# Editing a minibinder against a Neisseriales deaminase domain-containing protein

The binder covered a patch of the target where a helix ends, turns through a short loop and runs into a β-strand. That surface offers exposed backbone groups, a valine and several aromatic rings, with charged residues around the rim. It belongs to a CMP/dCMP-type deaminase domain-containing protein from Neisseriales.

Target sequence, possibly a single domain: MQTAPIQARRPPFNAQMMAGALKVASAIEALTQNNFTVVSVELNTPTRPTINIQTCGNCRRMVENGEAVYFSFGRDTYFGPYRQGQFELGGCRIVWTEMGN

Starting minibinder, 80 residues: SLRDLIRDFRDHLRDLRDNGKELSTKEIRREINKFIEKAMENADSDEEELAQEIARRLGEDPPDNLEDLIEQVEEFEAQA

Backbone model:
């Protein structure tokens, strides 16, 4: 079996992942205080993590007030048209998906 | 048509600028949302892909001020 090279190194990306995870934890706390429900978290870009939330009535209100924007529109073969909205919170991108018209 | 809607939006924004209106970030985003909703409502099948691309570009990284928004809309108009 091939062994690791002569040195264990601290990957610089792990420090970014750690910082991103902390941003996410803080953002989830704030989302909770504002009655949003988190569905999933994406840390692929740890400098600006994405948090997916469940659609709620406040999402539409935020769009109407300019606190959020719709940015993605499409059609799913089985569920029909959809759109996605977003806003920023604590350095995280908060995204929700609305299905149907 | 989508081109007419883009032109009308550009003219609306230029009028706001020319009258010295300063828009907050929330006001910029409300203008963007109104335009995108109208564009998606009025795009026919051959305009739908372009309307989706415009929405993506404006919505993923919205401009923070009126002058930047005008510049972006002018860019869309030139490409349409």
């Amino acid at each position: 079996m091939q062994t690791a090279p002569i040195q264990a190194r601290r990957p610089p990306f792990n420090a970014q992942m750690m910082a991103g995870a902390l941003k996410v934890a803080s953002a989830i706390e704030a989302l909770t205080q504002n009655n949003f429900t988190v569905v999933s978290v994406e840390l692929n870009t740890p400098t600006r993590p994405t948090i997916n939330i469940q659609t709620c009535g406040n999402c539409r209100r935020m769009v109407e007030n300019g606190e959020a924007v719709y940015f993605s529109f499409g059609r799913d073969t089985y569920f029909g048209p959809y759109r996605q909205g977003q806003f920023e919170l604590g350095g995280c991108r908060i995204v929700w998906t609305e299905m149907g018209n | 048509s989508l081109r007419d809607l883009i032109r009308d939006f550009r003219d609306h924004l230029r009028d706001l600028r020319d009258n010295g209106k300063e828009l907050s970030t929330k006001e910029i985003r409300r203008e963007i949302n109104k335009f995108i909703e109208k564009a998606m409502e009025n795009a026919d099948s051959d305009e739908e892909e372009l309307a989706q691309e415009i929405a993506r570009r404006l919505g993923e990284d919205p401009p923070d001020n009126l002058e930047d928004l005008i510049e972006q809309v002018e860019e869309f108009e030139a490409q349409a």

All structures and binding outcomes here were computed, and none was measured in an experiment.

The binder initially met this patch mainly through helices 2 and 3. Each step edited the working design, meaning the best binder up to that point.

## Helices 2 and 3 along the target's loop and strand

Step 1 made R29Y and K38A, which raised the predicted affinity, and both entered the working design. On helix 2, the tyrosine lay against target G66 and V69 just as the arginine had, while position 38 had no lasting contact before or after. The contacts did not explain the gain or show which edit earned it.

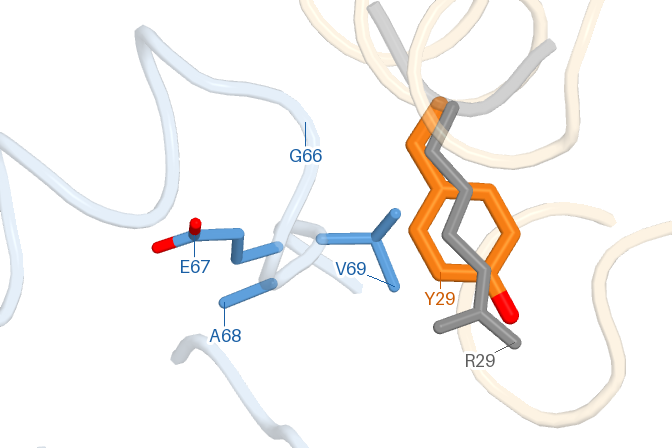
R29Y beside target G66 to V69, with the old side chain gray, the new one orange and target residues blue. Here and below, any dashes link polar atoms that lie close in one sampled model; a bond that most other predictions lack is treated as absent in the text.

My read on step 2, A55F and G59A in helix 3: a large predicted loss in affinity, so neither was kept. Binder A55 had rested on target F73, and G59's backbone had hydrogen-bonded to target Q86. The variant could not be placed reliably, perhaps because these close approaches left little room for extra atoms.

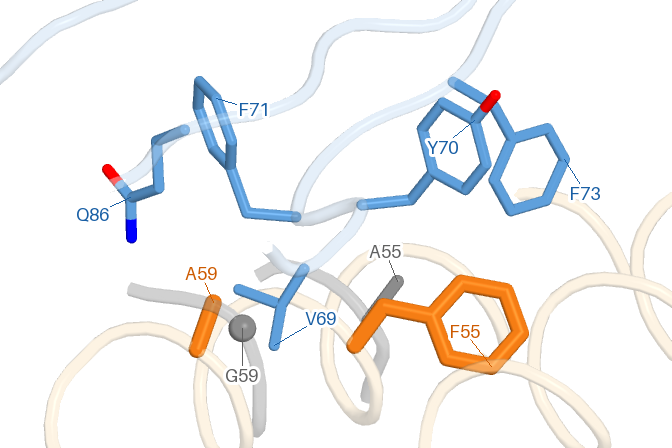
G59A and A55F with target V69, F71, F73 and Q86.

Under K26R and Y29V in step 3, the modelled interface became weaker, and both were dropped. Arginine preserved lysine's salt bridge to target E67, and valine still touched target G66 and V69. Elsewhere, binder A51 reached target F73, but binder E60 lost its backbone hydrogen bond to target Q86, a possible source of the cost.

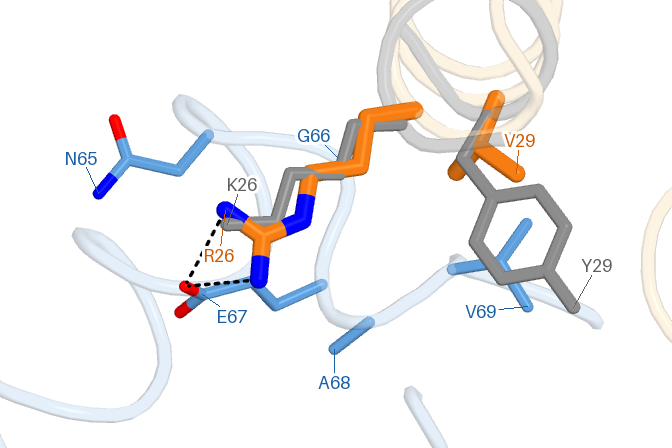
K26R and Y29V near target N65 to V69.

With E48Q, Q52F and A55T in step 4, predicted affinity fell sharply, leaving the working design unchanged. Binder E48 had only grazed target G74, whereas Q52 and A55 had both leaned on target F73. No dependable complex emerged. Phenylalanine cannot reproduce Q52's hydrogen bond to the F73 backbone, though threonine's branching may also have hurt.

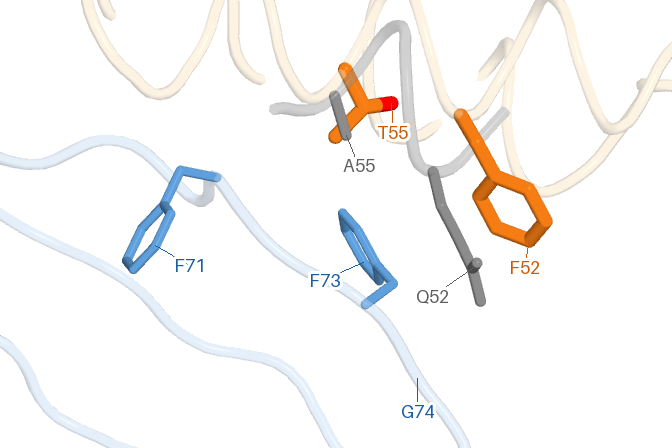
A55T and Q52F beside target F71, F73 and G74.

After N33H and A55Q in step 5, the binder was predicted to hold on far more loosely, and the pair was discarded. Binder N33, on helix 2, had hydrogen-bonded to the backbone of target V63, A68 and Y70. The new placement was uncertain, but histidine plausibly mismatched that geometry, and glutamine may have crowded target F73.

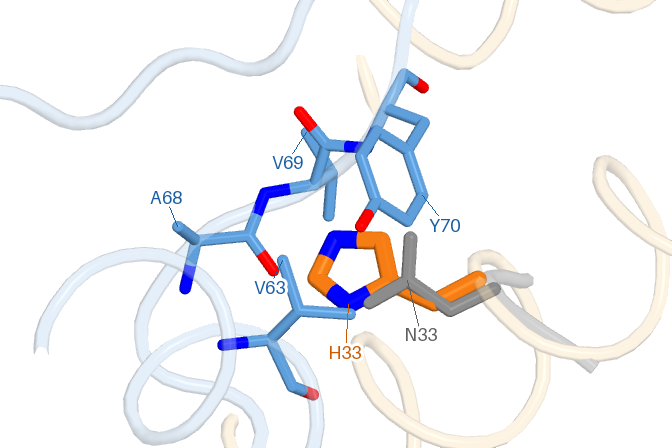
N33H laid onto the earlier design's pose, with target V63, A68, V69 and Y70.

## The edges and middle of the patch

Step 6 paired R30G with M40F, which greatly lowered predicted affinity, and neither stayed. Binder R30 had lain against target E64 and N65, and M40 against target F73 and R83. Without a trustworthy new structure, I could only infer that glycine removed packing and loosened helix 2, or that a rigid ring fitted worse than flexible methionine.

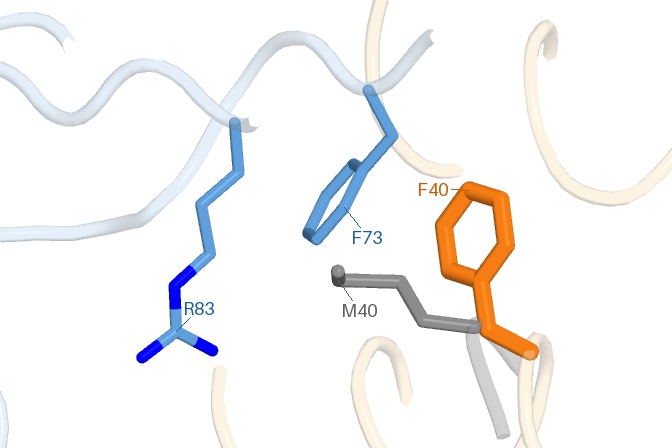
M40F next to target F73 and R83.

I read step 7, Q52V, R56N and E60Y, as a large computed loss, and it was set aside. These helix 3 residues had followed the target strand: Q52 bonded to target F73, R56 paired backbone to backbone with target F71, and E60 touched target F71 and Q86. The variant had no clear docking position. Valine's inability to hydrogen-bond through its side chain was one possible cause.

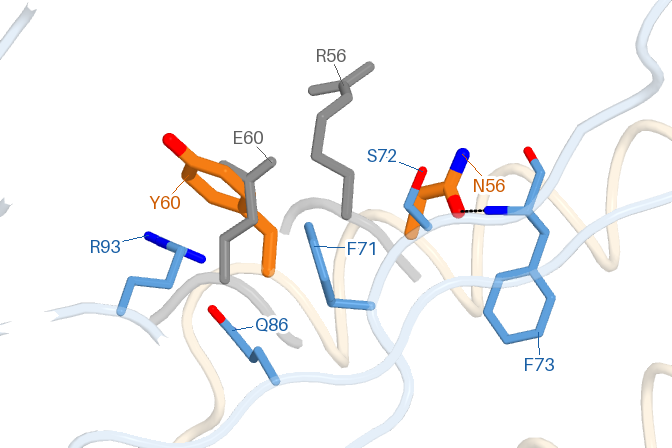
E60Y and R56N with target F71, S72, F73, Q86 and R93.

Under Y29A and E48P in step 8, the predicted interface was about as strong as before, so the working design stood. Alanine kept target G66 but let go of V69, proline gave up a marginal touch on target G74, and binder M40 picked up target Y70. This suggested that neither original side chain was essential, although the two effects could have offset each other.

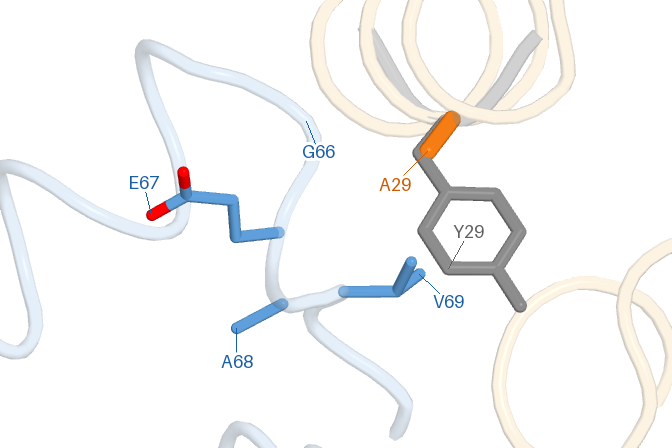
Y29A facing target G66 to V69.

With N33L and Q52Y in step 9, expected affinity dropped steeply, and both were rejected. Each edit removed an amide that had hydrogen-bonded to target backbone, and no reliable binding mode remained. Leucine is close to asparagine in size but has no polar tip, while tyrosine would probably put its hydroxyl out of position.

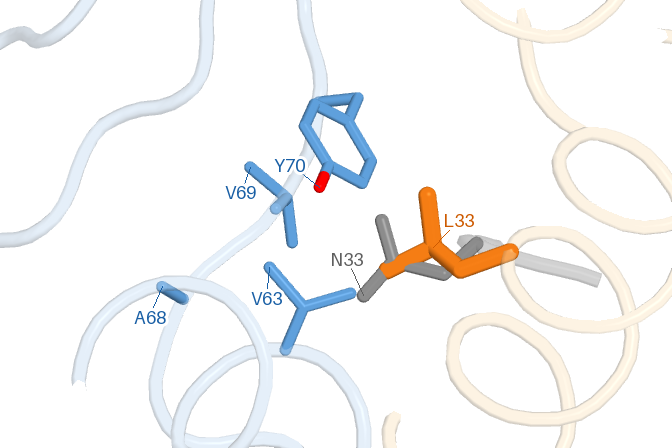
N33L among target V63, A68, V69 and Y70.

After Y29Q and Q52S in step 10, the modelled grip was far looser, and the working design stayed. Binder Y29 had covered target G66 and V69, but the variant's contacts could not be trusted. Since position 29 had accepted alanine, I suspected that serine was too short to replace Q52 against target F73.

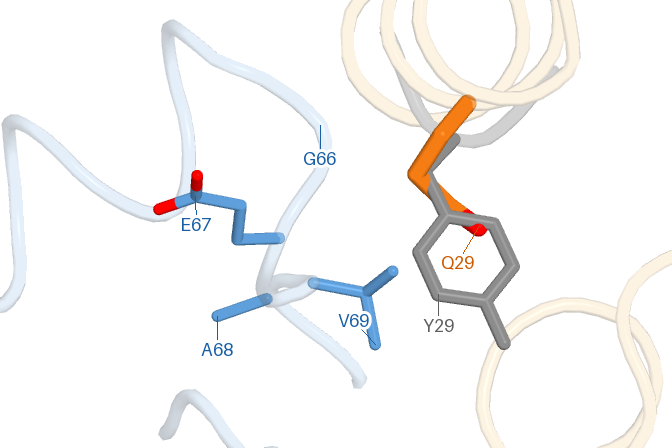
Y29Q alongside target G66 to V69.

## Helix 2 and the target's aromatic residues

Step 11 introduced A39L, N42K and S45E, which raised predicted affinity, and all three were carried forward. Alanine 39 on helix 2 had made no steady contact, but leucine reached target F73. Binder positions 42 and 45 stayed off the interface. Extra hydrophobic cover for the ring was the likeliest explanation, although A39L was never tested alone.

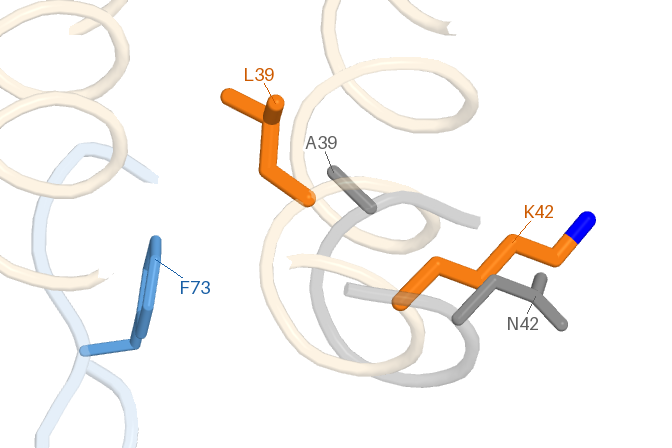
A39L and N42K with target F73.

My read on I36E and L39F in step 12: a large predicted loss, so neither was retained. Binder I36 had sat on target Y70, whereas glutamate sat on target F73, and phenylalanine 39 lost leucine's contact there. Binder E37 and M40 also lost target Y70 and R83 respectively, while Y29 gained target E67 and A68. Putting a charge into aromatic packing probably contributed.

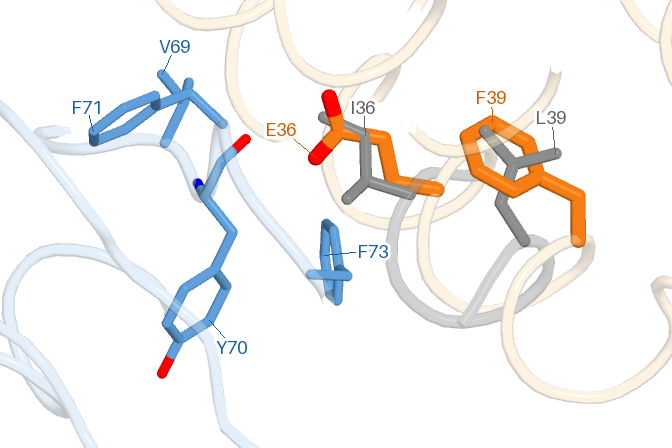
I36E and L39F near target V69, Y70, F71 and F73.

Under Y29V and G59A in step 13, the computed interface became much weaker, and the pair was dropped. Valine kept tyrosine's partners. Alanine 59 pressed on target V69 and F71 in place of glycine's bond to target Q86, and binder R56 and E60 both lost their hold on F71. The added methyl seemed to wedge helix 3 off the strand, consistent with step 2.

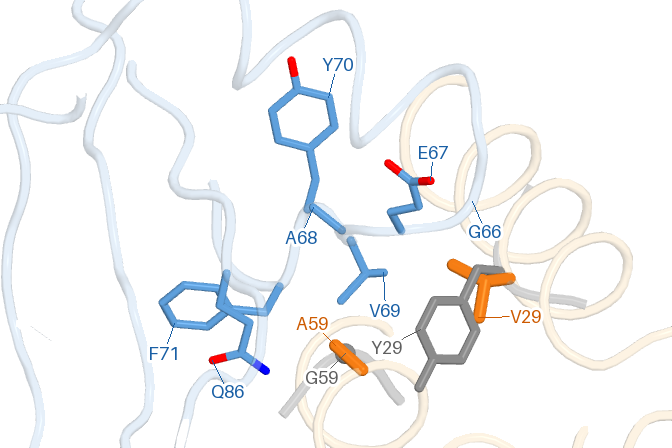
G59A and Y29V with target G66 to F71 and Q86.

With Y29R and I36K in step 14, predicted affinity fell a long way, and neither was kept. The variant had no convincing placement. Arginine 29 had contacted the target in the starting design, so suspicion fell on lysine, which put a charge where isoleucine had packed against target Y70.

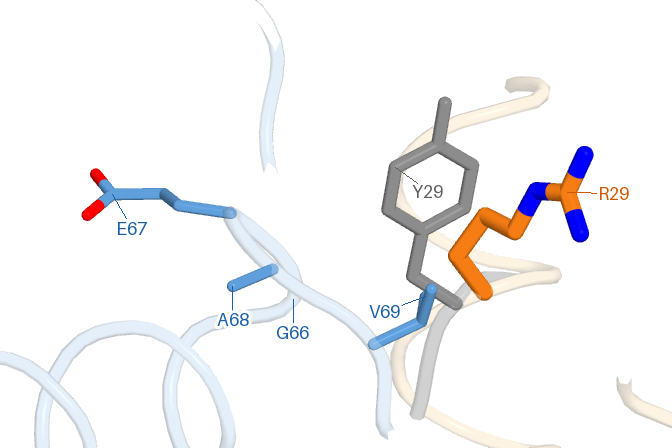
Y29R beside target G66 to V69.

After R30E and L39F in step 15, the binder was expected to hold on far more loosely, so the working design remained. Binder R30 had touched target N65, and L39 target F73; the new arrangement was unresolved. Glutamate may have been repelled by nearby target E64, and phenylalanine may have fitted poorly, but the effects could not be separated.

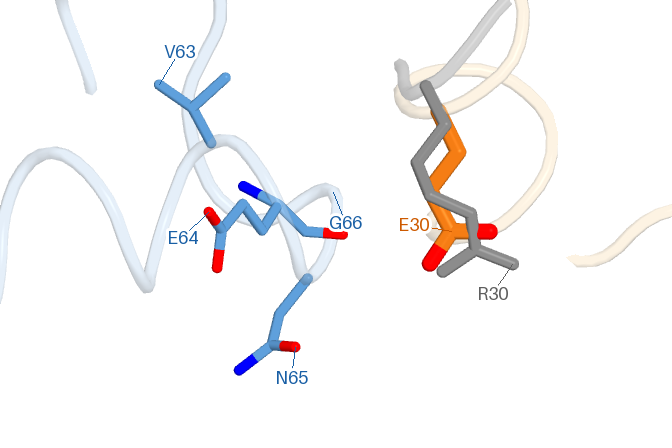
R30E facing target V63, E64, N65 and G66.

## The two ends of helix 3

Step 16 made E48G and E53A, which raised the predicted affinity, and both joined the working design. Binder E48 had only brushed target F73 and G74, and E53 had no stable contact, nor did either replacement. The gains lay elsewhere: binder A43 met target F73, D44 formed a salt bridge with target R75, and R56 hydrogen-bonded to target S72. Trimming the glutamates may have let this region settle closer.

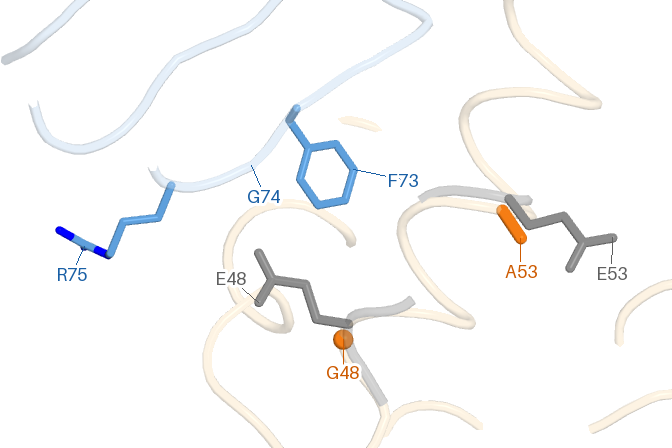
E48G and E53A with target F73, G74 and R75.

I read N33Y and G59M in step 17 as a large loss in predicted affinity, and both were discarded. Bulky side chains replaced the asparagine bonded to target V63, A68 and Y70 and the glycine bonded to target Q86. No credible complex resulted, and crowding at either site was plausible.

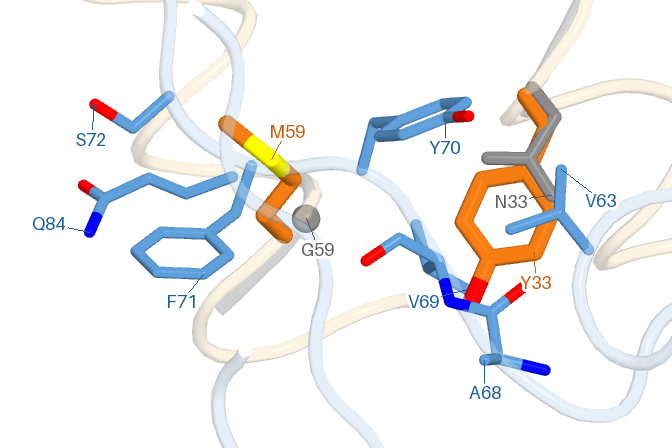
N33Y and G59M laid onto the earlier design's pose, with target V63, A68 to S72 and Q84.

## What this surface wants

The best design came from step 16 and was predicted to bind far better than the start. It carried R29Y, K38A, A39L, N42K, S45E, E48G and E53A.

Final sequence: SLRDLIRDFRDHLRDLRDNGKELSTKEIYREINKFIEALMEKADEDEGELAQAIARRLGEDPPDNLEDLIEQVEEFEAQA

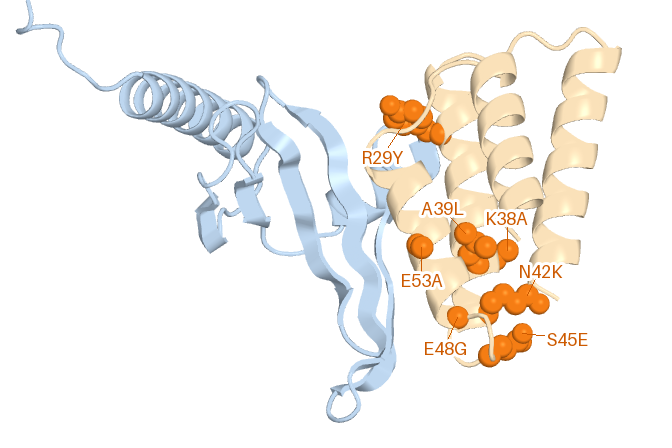
The whole final complex, with the target pale blue, the binder pale orange and side chains that differ from the start as orange spheres.

The predictions favored amides at binder N33 and Q52 to hydrogen-bond with exposed target backbone, and small residues at A55 and G59, apparently to keep helix 3 close to the strand. They also favored nonpolar, nonaromatic side chains at binder I36, L39, M40 and A43 over target Y70 and F73. Around the rim, binder K26, E37, D44 and E60 formed salt bridges with target E67, R60, R75 and R93 respectively. Binder positions 29 and 48 were more forgiving.

Because edits always came in groups, the cautions for single positions are inferences. The predictions argued against replacing either amide, enlarging binder positions 55 or 59, putting a charge at 36, placing phenylalanine at 39 or 40, or exchanging R30 for glycine or glutamate.